# Side-chain replacements in a minibinder against thymidylate kinase

The target was thymidylate kinase from Astigmata, a group of mites.

Target sequence: MSSQRGMIIVLEGLDRVGKTTQAQKLVQSLRNQGKNTELIRFPDRSTMTGNLINQYLSGQTKLNDHVIHLLFTANRWEKFDQMIEMIKAGTTLVIDRYSYSGVAYTSAKGLDFDWCCSPEKGLIKPDCVLFLTTDINESCKREDFGQEIYDRKEFQKSVHQAYEKLIDKTYWNIIDTTNKTIDDVHDEILKAIHVRSTNISKNISYLW

The site was mostly helical. It ran from a hydrophobic patch (M48, L52, V67, L70, L71), past A74 and W77, to W115, S118 and P119, with E78, D81, D112, D114 and K121 around its edge. The 72-residue binder met it with helices 2 and 3.

Starting binder: MEEEDDEEVRRELRKIFEAFEDSGDSTVKKAAKALFRVFERFMKSPKNPEFREIAIDAFRELFKIVRKMVPR

Structure prediction before any mutation:
Amino acid sequence: MSSQRGMIIVLEGLDRVGKTTQAQKLVQSLRNQGKNTELIRFPDRSTMTGNLINQYLSGQTKLNDHVIHLLFTANRWEKFDQMIEMIKAGTTLVIDRYSYSGVAYTSAKGLDFDWCCSPEKGLIKPDCVLFLTTDINESCKREDFGQEIYDRKEFQKSVHQAYEKLIDKTYWNIIDTTNKTIDDVHDEILKAIHVRSTNISKNISYLW
Amino acid sequence: MEEEDDEEVRRELRKIFEAFEDSGDSTVKKAAKALFRVFERFMKSPKNPEFREIAIDAFRELFKIVRKMVPR
């Protein structure tokens, strides 16, 4: 009677919006509800492609913009079979950044939006996307801002605009974190997931 | 450009990806499988020839980078 597949929940947002903290809290809350839940972060910096991505993000190496995009996409495809196996076994996945980050960040550099989407087609489509937003000026004030190649205020604004092209309210929930506590944002996330969980398709869907 | 040139380039890239997949190193195999999936998804989309040429050039460069990471 009960659905056997796990739910796929993606968190997206600009850097420094509290996404990692919220992803970790969400995993713990779902586990406390008795759900098998795993956290996946992209890029997975522990793989061969992830090592190259890490060098690029830290400024240690320079890569053509099309090349780095394909590396990010490959890094996601590396996990594809494992993700399918886990959700079919009933494990819920909380994913910290996904294809939407890849398209948003690359297209913000000026690369063609449809070109950026093309290699992501066929990856697993999440059941919901939680898009965490905040005041960009506030996010740039964080102490660790400016440590990686994408830590620039004007670039982050372009990324936000690119995210707006990706929003699909049929499965996205926009969660404004401005002037809210960690617990307030977490409660909004739990409410959004509860609503989505009541109408999950048995079949796995794929991008785009 | 010519459709026959596109198909010939696609065949050469496929041979390169298959050679990496057959290397025997599990790390290289996983990366090669993922890169080939990216290539195939990209090439199956309806795109103008310019999109395909940009992607093929990027895959050639990416393949060179990955090849340098494989011990001989």
């Amino acid at each position: 009677m009960s659905s056997q597949r796990g739910m796929i929940i993606v968190l997206e947002g600009l850097d420094r919006v509290g996404k990692t903290t919220q992803a970790q809290k969400l995993v713990q809350s779902l586990r406390n509800q008795g759900k098998n839940t795993e956290l996946i972060r992209f890029p997975d910096r522990s793989t061969m492609t992830g090592n190259l991505i890490n060098q690029y993000l830290s400024g240690q190496t320079k890569l053509n913009d099309h090349v780095i995009h394909l590396l990010f996409t490959a890094n996601r495809w590396e996990k594809f079979d494992q993700m399918i196996e886990m959700i079919k076994a009933g494990t819920t996945l909380v994913i910290d950044r996904y294809s939407y980050s890849g398209v948003a960040y690359t297209s913000a550099k000026g690369l063609d939006f449809d070109w950026c989407c093309s290699p992501e087609k066929g990856l697993i489509k999440p059941d919901c996307v939680l898009f965490l937003t905040t005041d960009i000026n506030e996010s740039c004030k964080r102490e660790d801002f400016g440590q990686e190649i994408y830590d620039r205020k004007e670039f982050q604004k372009s990324v936000h605009q690119a995210y707006e092209k990706l929003i699909d309210k049929t499965y996205w929930n926009i969660i404004d974190t401005t002037n809210k506590t960690i617990d307030d944002v977490h409660d909004e996330i739990l409410k959004a997931i509860h609503v989505r969980s009541t109408n999950i398709s048995k079949n796995i869907s794929y991008l785009w | 450009m010519e459709e026959e040139d596109d198909e010939e380039v696609r065949r050469e890239l496929r041979k390169i990806f298959e050679a990496f997949e057959d290397s025997g190193d599990s790390t290289v195999k996983k990366a090669a499988k993922a890169l080939f999936r990216v290539f195939e998804r990209f090439m199956k989309s309806p795109k103008n020839p310019e999109f395909r040429e940009i992607a093929i050039d990027a895959f050639r460069e990416l393949f060179k980078i990955v090849r340098k990471m494989v011990p001989r």

All structures and binding outcomes here were predicted computationally, and none was measured experimentally.

## Round 1: L35R and F51H

Replacing L35 with arginine and F51 with histidine gave a large predicted loss against the starting design. L35, on helix 2, had rested against target A74, and F51, on helix 3, against target D112, D114 and W115. The variant could not be placed reliably. A charge facing the nonpolar A74 was a plausible cause, although the replacements were not separated.

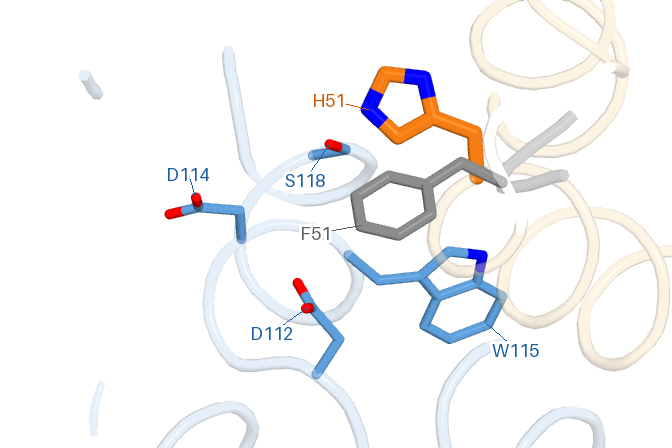
F51H near target D112, D114, W115 and S118, with the variant overlaid on the earlier pose (old side chain gray, new orange, target blue). These views use one predicted model apiece and draw its polar contacts as dashes; the discussion ignores those that don't recur across predictions.

## Round 2: A31K and E61K

A31K with E61K was strongly disfavored by the calculation, and no dependable pose emerged. Binder A31 had contacted target M48, and binder E61 had lain along target V67. Lysine may have been too long for position 31, but the charge reversal at 61 could also have mattered.

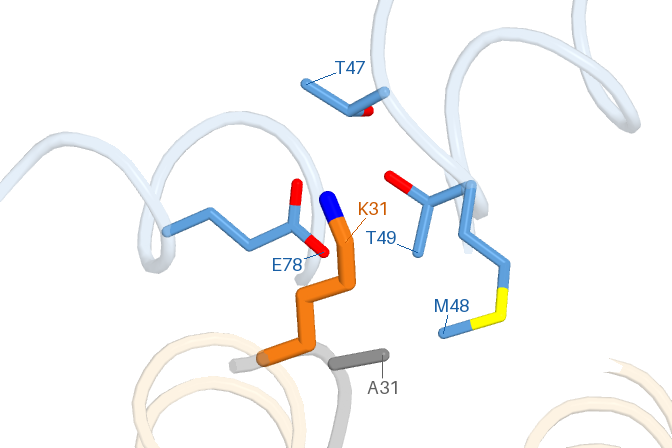
A31K beside target T47, M48, T49 and E78.

## Round 3: A34T and L35K

A34T and L35K together ranked far lower, leaving the starting design as the running best. Binder A34 had nestled among target A74, W77 and E78, next to L35, but the variant's placement was uncertain. Branched threonine may have crowded that space, and the lysine again put a charge opposite A74.

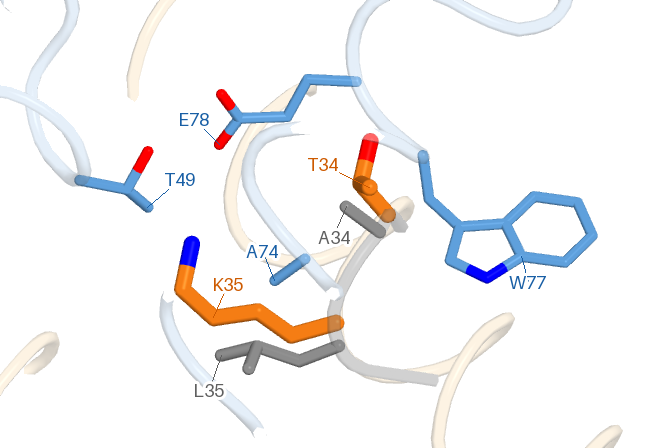
A34T and L35K with target T49, A74, W77 and E78.

## Round 4: F51H and V66F

F51H paired with V66F was expected to enhance affinity and became the running best. Binder H51 kept the packing on target D114 and W115 and the backbone hydrogen bond to W115, while adding a hydrogen bond to D112. Binder V66 had reached only target M48, whereas F66 also covered L52 and L71. Either the polar ring near an acid or the fuller hydrophobic packing could have helped. Histidine's acceptability here pointed to L35R as the likelier problem in round 1.

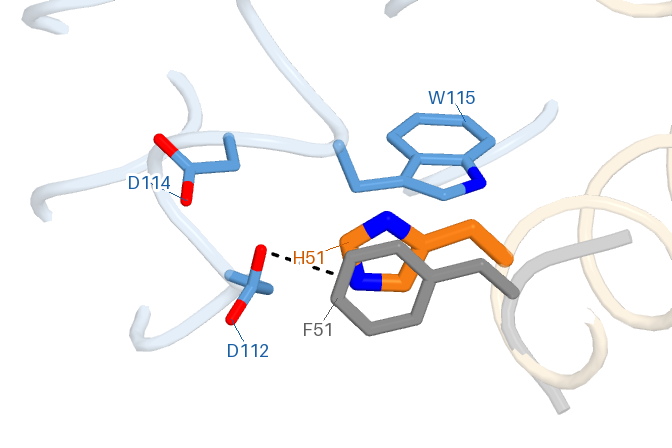
F51H with target D112, D114 and W115.

## Round 5: A31N and M69Y

The combination of A31N and M69Y ranked lower than the running best. Binder N31 still met target M48, but Y69 only grazed L52, where the methionine had lain against both M48 and L52. Binder V28 also lost M48. A polar amide and a rigid ring may have suited this hydrophobic surface poorly, though their shares were unresolved.

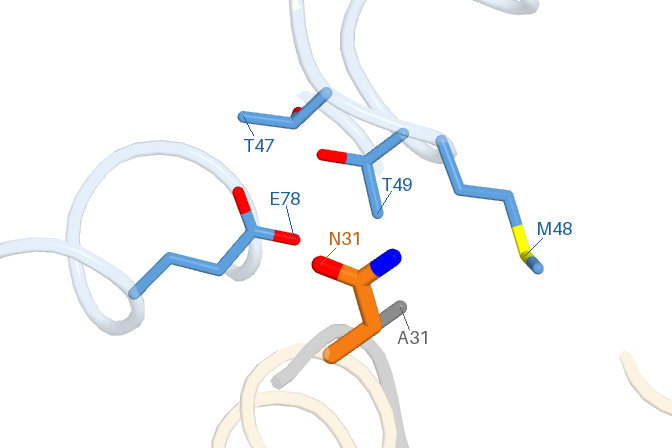
A31N beside target T47, M48, T49 and E78.

## Round 6: L62Y

L62Y was expected to reduce affinity. The leucine, on helix 3, had contacted target V67, L70 and L71; tyrosine exchanged V67 for A74. Although binder H51 added packing on target D112, binder L35 lost A74, and F66 lost M48 and L52. The larger ring appeared to disturb its neighbors.

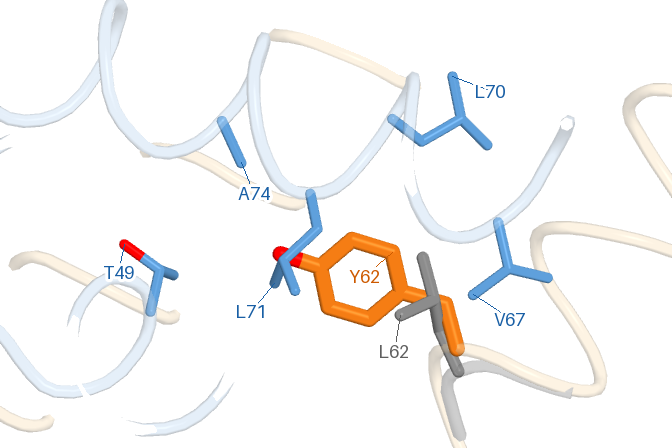
L62Y among target T49, V67, L70, L71 and A74.

## Round 7: F59R

F59R brought a large predicted loss. The binder's phenylalanine had leaned on target L70, whereas arginine found no lasting partner, and binder A58 lost target H66. Since this replacement was made alone, it suggested that a charged chain could not stand in for the nonpolar ring.

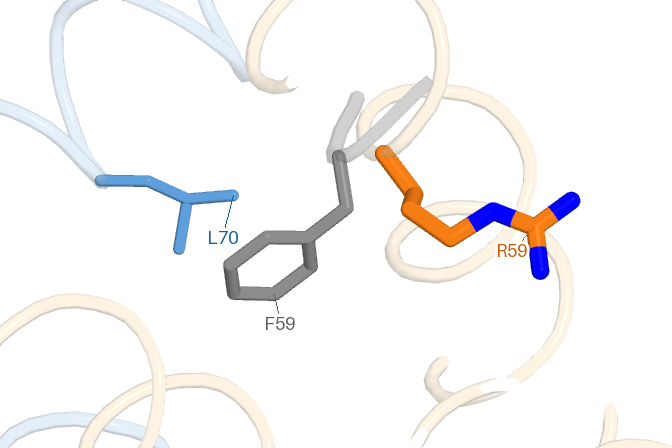
F59R opposite target L70.

## Round 8: I65L

I65L left the ranking essentially unchanged and was not kept. Both isomers contacted target L52 from helix 3, so the branching pattern seemed to matter little.

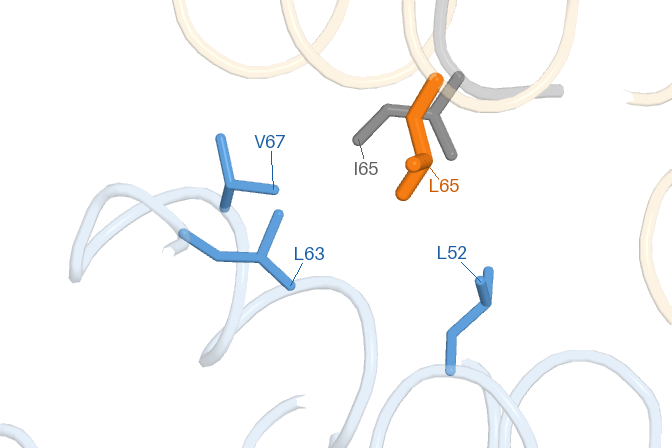
I65L near target L52, L63 and V67.

## Round 9: R41L and F66W

R41L with F66W ranked about level with the running best, which was retained. Binder R41 had by then contacted only target W77, and leucine added P119. Binder W66 kept target M48 but gave up L52 and L71. The two effects may have cancelled, or both may have been minor.

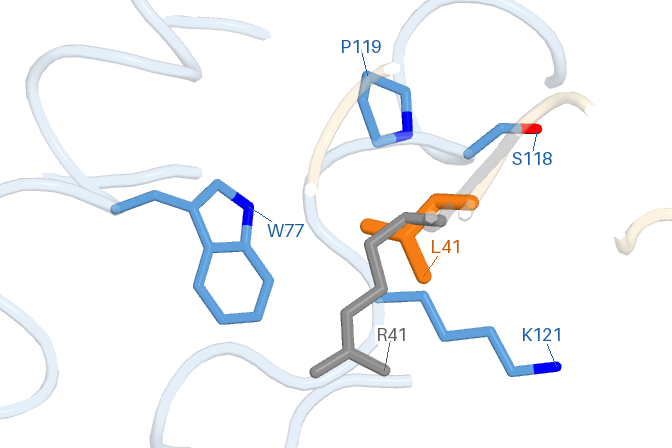
R41L with target W77, S118, P119 and K121.

## Round 10: K30N

The calculation was indifferent to K30N, which was not adopted. Lysine and asparagine alike only brushed target E78 from helix 2, suggesting that the positive charge contributed little.

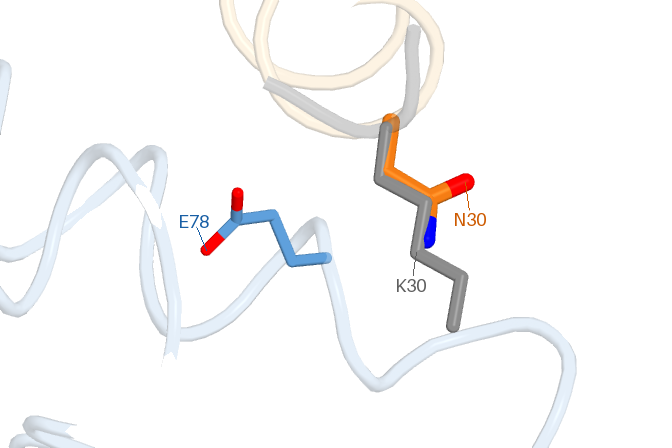
K30N near target E78.

## Round 11: G24P

G24P produced no clear predicted change and was set aside. Neither residue at this binder loop position engaged the target consistently. Binder K30 settled against target E78, without apparent benefit.

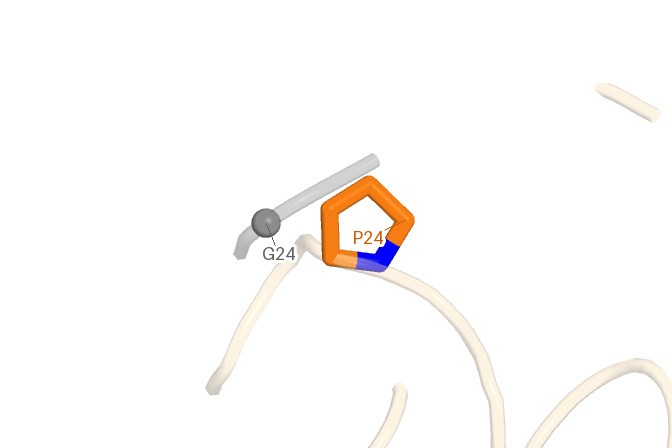
G24P, with no target residue close enough to draw.

## Round 12: R41Y and F66M

R41Y combined with F66M was disfavored. Binder Y41 contacted target K121 in place of W77, and M66 held M48 without L52 or L71. Binder V38 traded target A74 for P119, A55 gained W115, and F42 lost L70. Position 66 had shed the same contacts in round 9 with no net penalty, so leaving W77 was a possible cause, though not an isolated one.

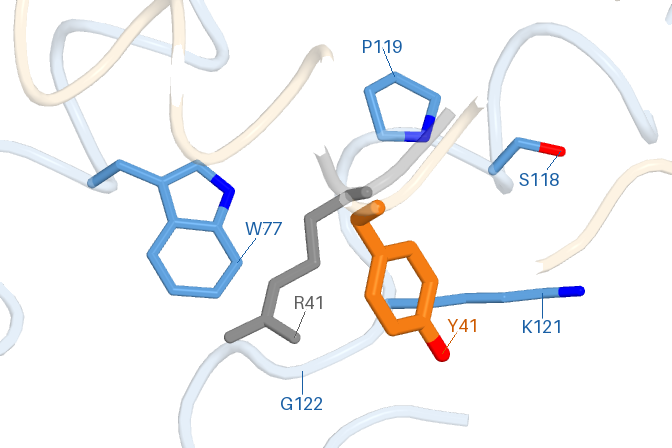
R41Y with target W77, S118, P119, K121 and G122.

## Round 13: P46N

P46N gave a predicted gain and was carried forward as the running best. The proline, in the binder loop after helix 2, had made no persistent target contact. Asparagine lay against target S118 and hydrogen-bonded to it. Binder S45 also bonded to the S118 backbone and met K121, while A55 gained W115. The new polar contacts, perhaps helped by a freer loop, apparently outweighed binder F42, H51 and L62 losing target L70, D114 and L71, respectively.

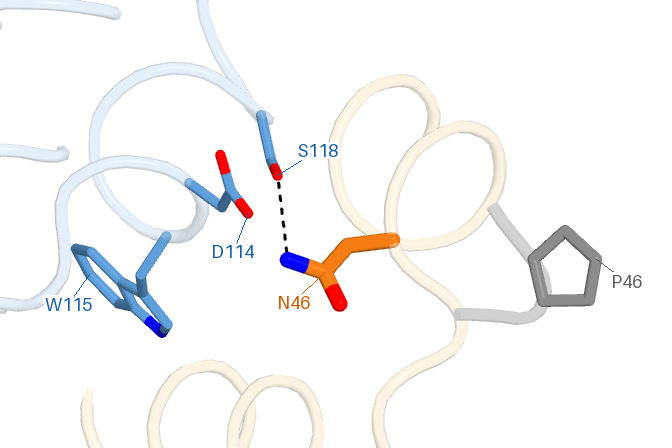
P46N near target D114, W115 and S118, with the old binder overlaid on the new pose.

## Round 14: H51Y

H51Y ranked much the same as the running best, so histidine stayed. Tyrosine preserved the packing on target D112 and W115 and the backbone bond to W115. It also hydrogen-bonded to D112, which histidine had ceased to do after round 13, and binder L62 regained target L71. These additions did not translate into a higher rank.

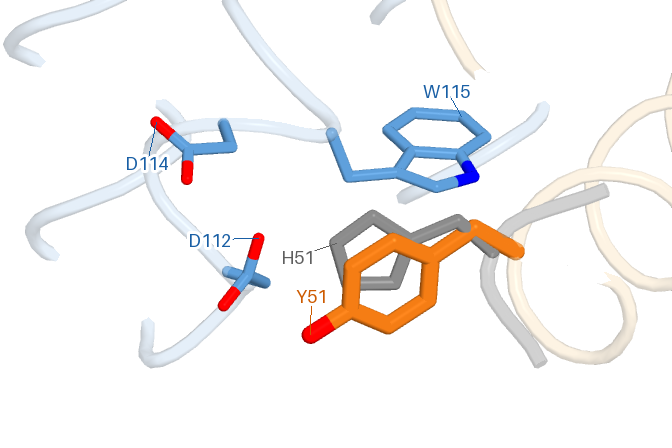
H51Y with target D112, D114 and W115.

## Round 15: F42W

F42W was neutral in the calculation and was not retained. Like phenylalanine, tryptophan at this helix 2 position covered target W115, S118 and P119. It added a hydrogen bond to the W115 backbone, and binder F66 gained target T49. The contacts did not explain the lack of improvement.

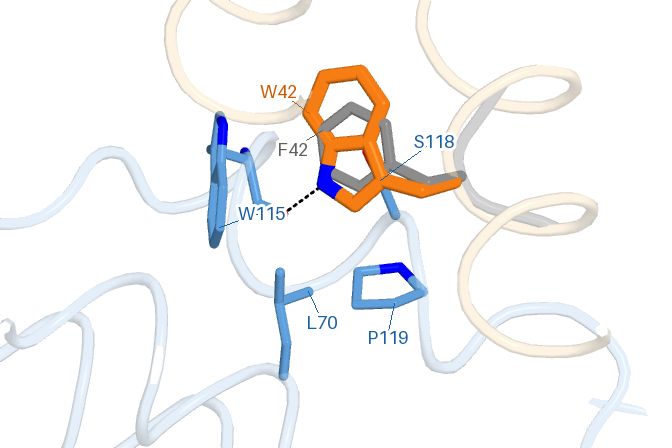
F42W with target L70, W115, S118 and P119.

## The final design

The best design overall came from round 13 and carried P46N, F51H and V66F. It ranked far higher than the start, and its interface was predicted with confidence.

Final binder: MEEEDDEEVRRELRKIFEAFEDSGDSTVKKAAKALFRVFERFMKSNKNPEHREIAIDAFRELFKIFRKMVPR

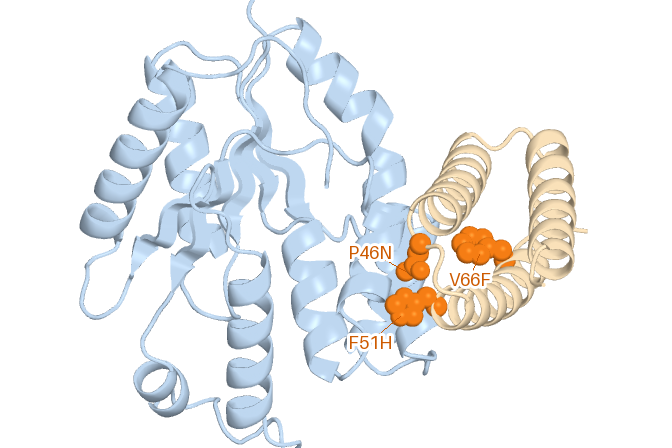
The whole final complex, with the target pale blue, the binder pale orange and side chains differing from the start as orange spheres.

## What the predictions favor

The predictions favored nonpolar coverage of the target's hydrophobic patch: binder F59 and L62 on L70, isoleucine or leucine at 65 on L52, and F66 and M69 across M48 and L52. On helix 2, small A31 faced target M48, while A34 and V38 fitted against A74 and W77. Binder K33 and R37 formed salt bridges with target D81, though neither was varied.

Around target W115, the modelled interface accepted aromatic side chains: phenylalanine or tryptophan at binder position 42, and histidine or tyrosine at 51. The clearest single predicted gain came from asparagine at binder position 46, hydrogen-bonded to target S118. The replacements tried at 24 and 30 made little difference.

The calculation argued against arginine at binder position 59 and tyrosine at 62. Less certainly, because the evidence came from paired replacements, it discouraged positive charge at 35, larger polar residues at 31 and 34, lysine at 61, and tyrosine at 41 or 69. Extra contacts alone did not ensure a predicted gain.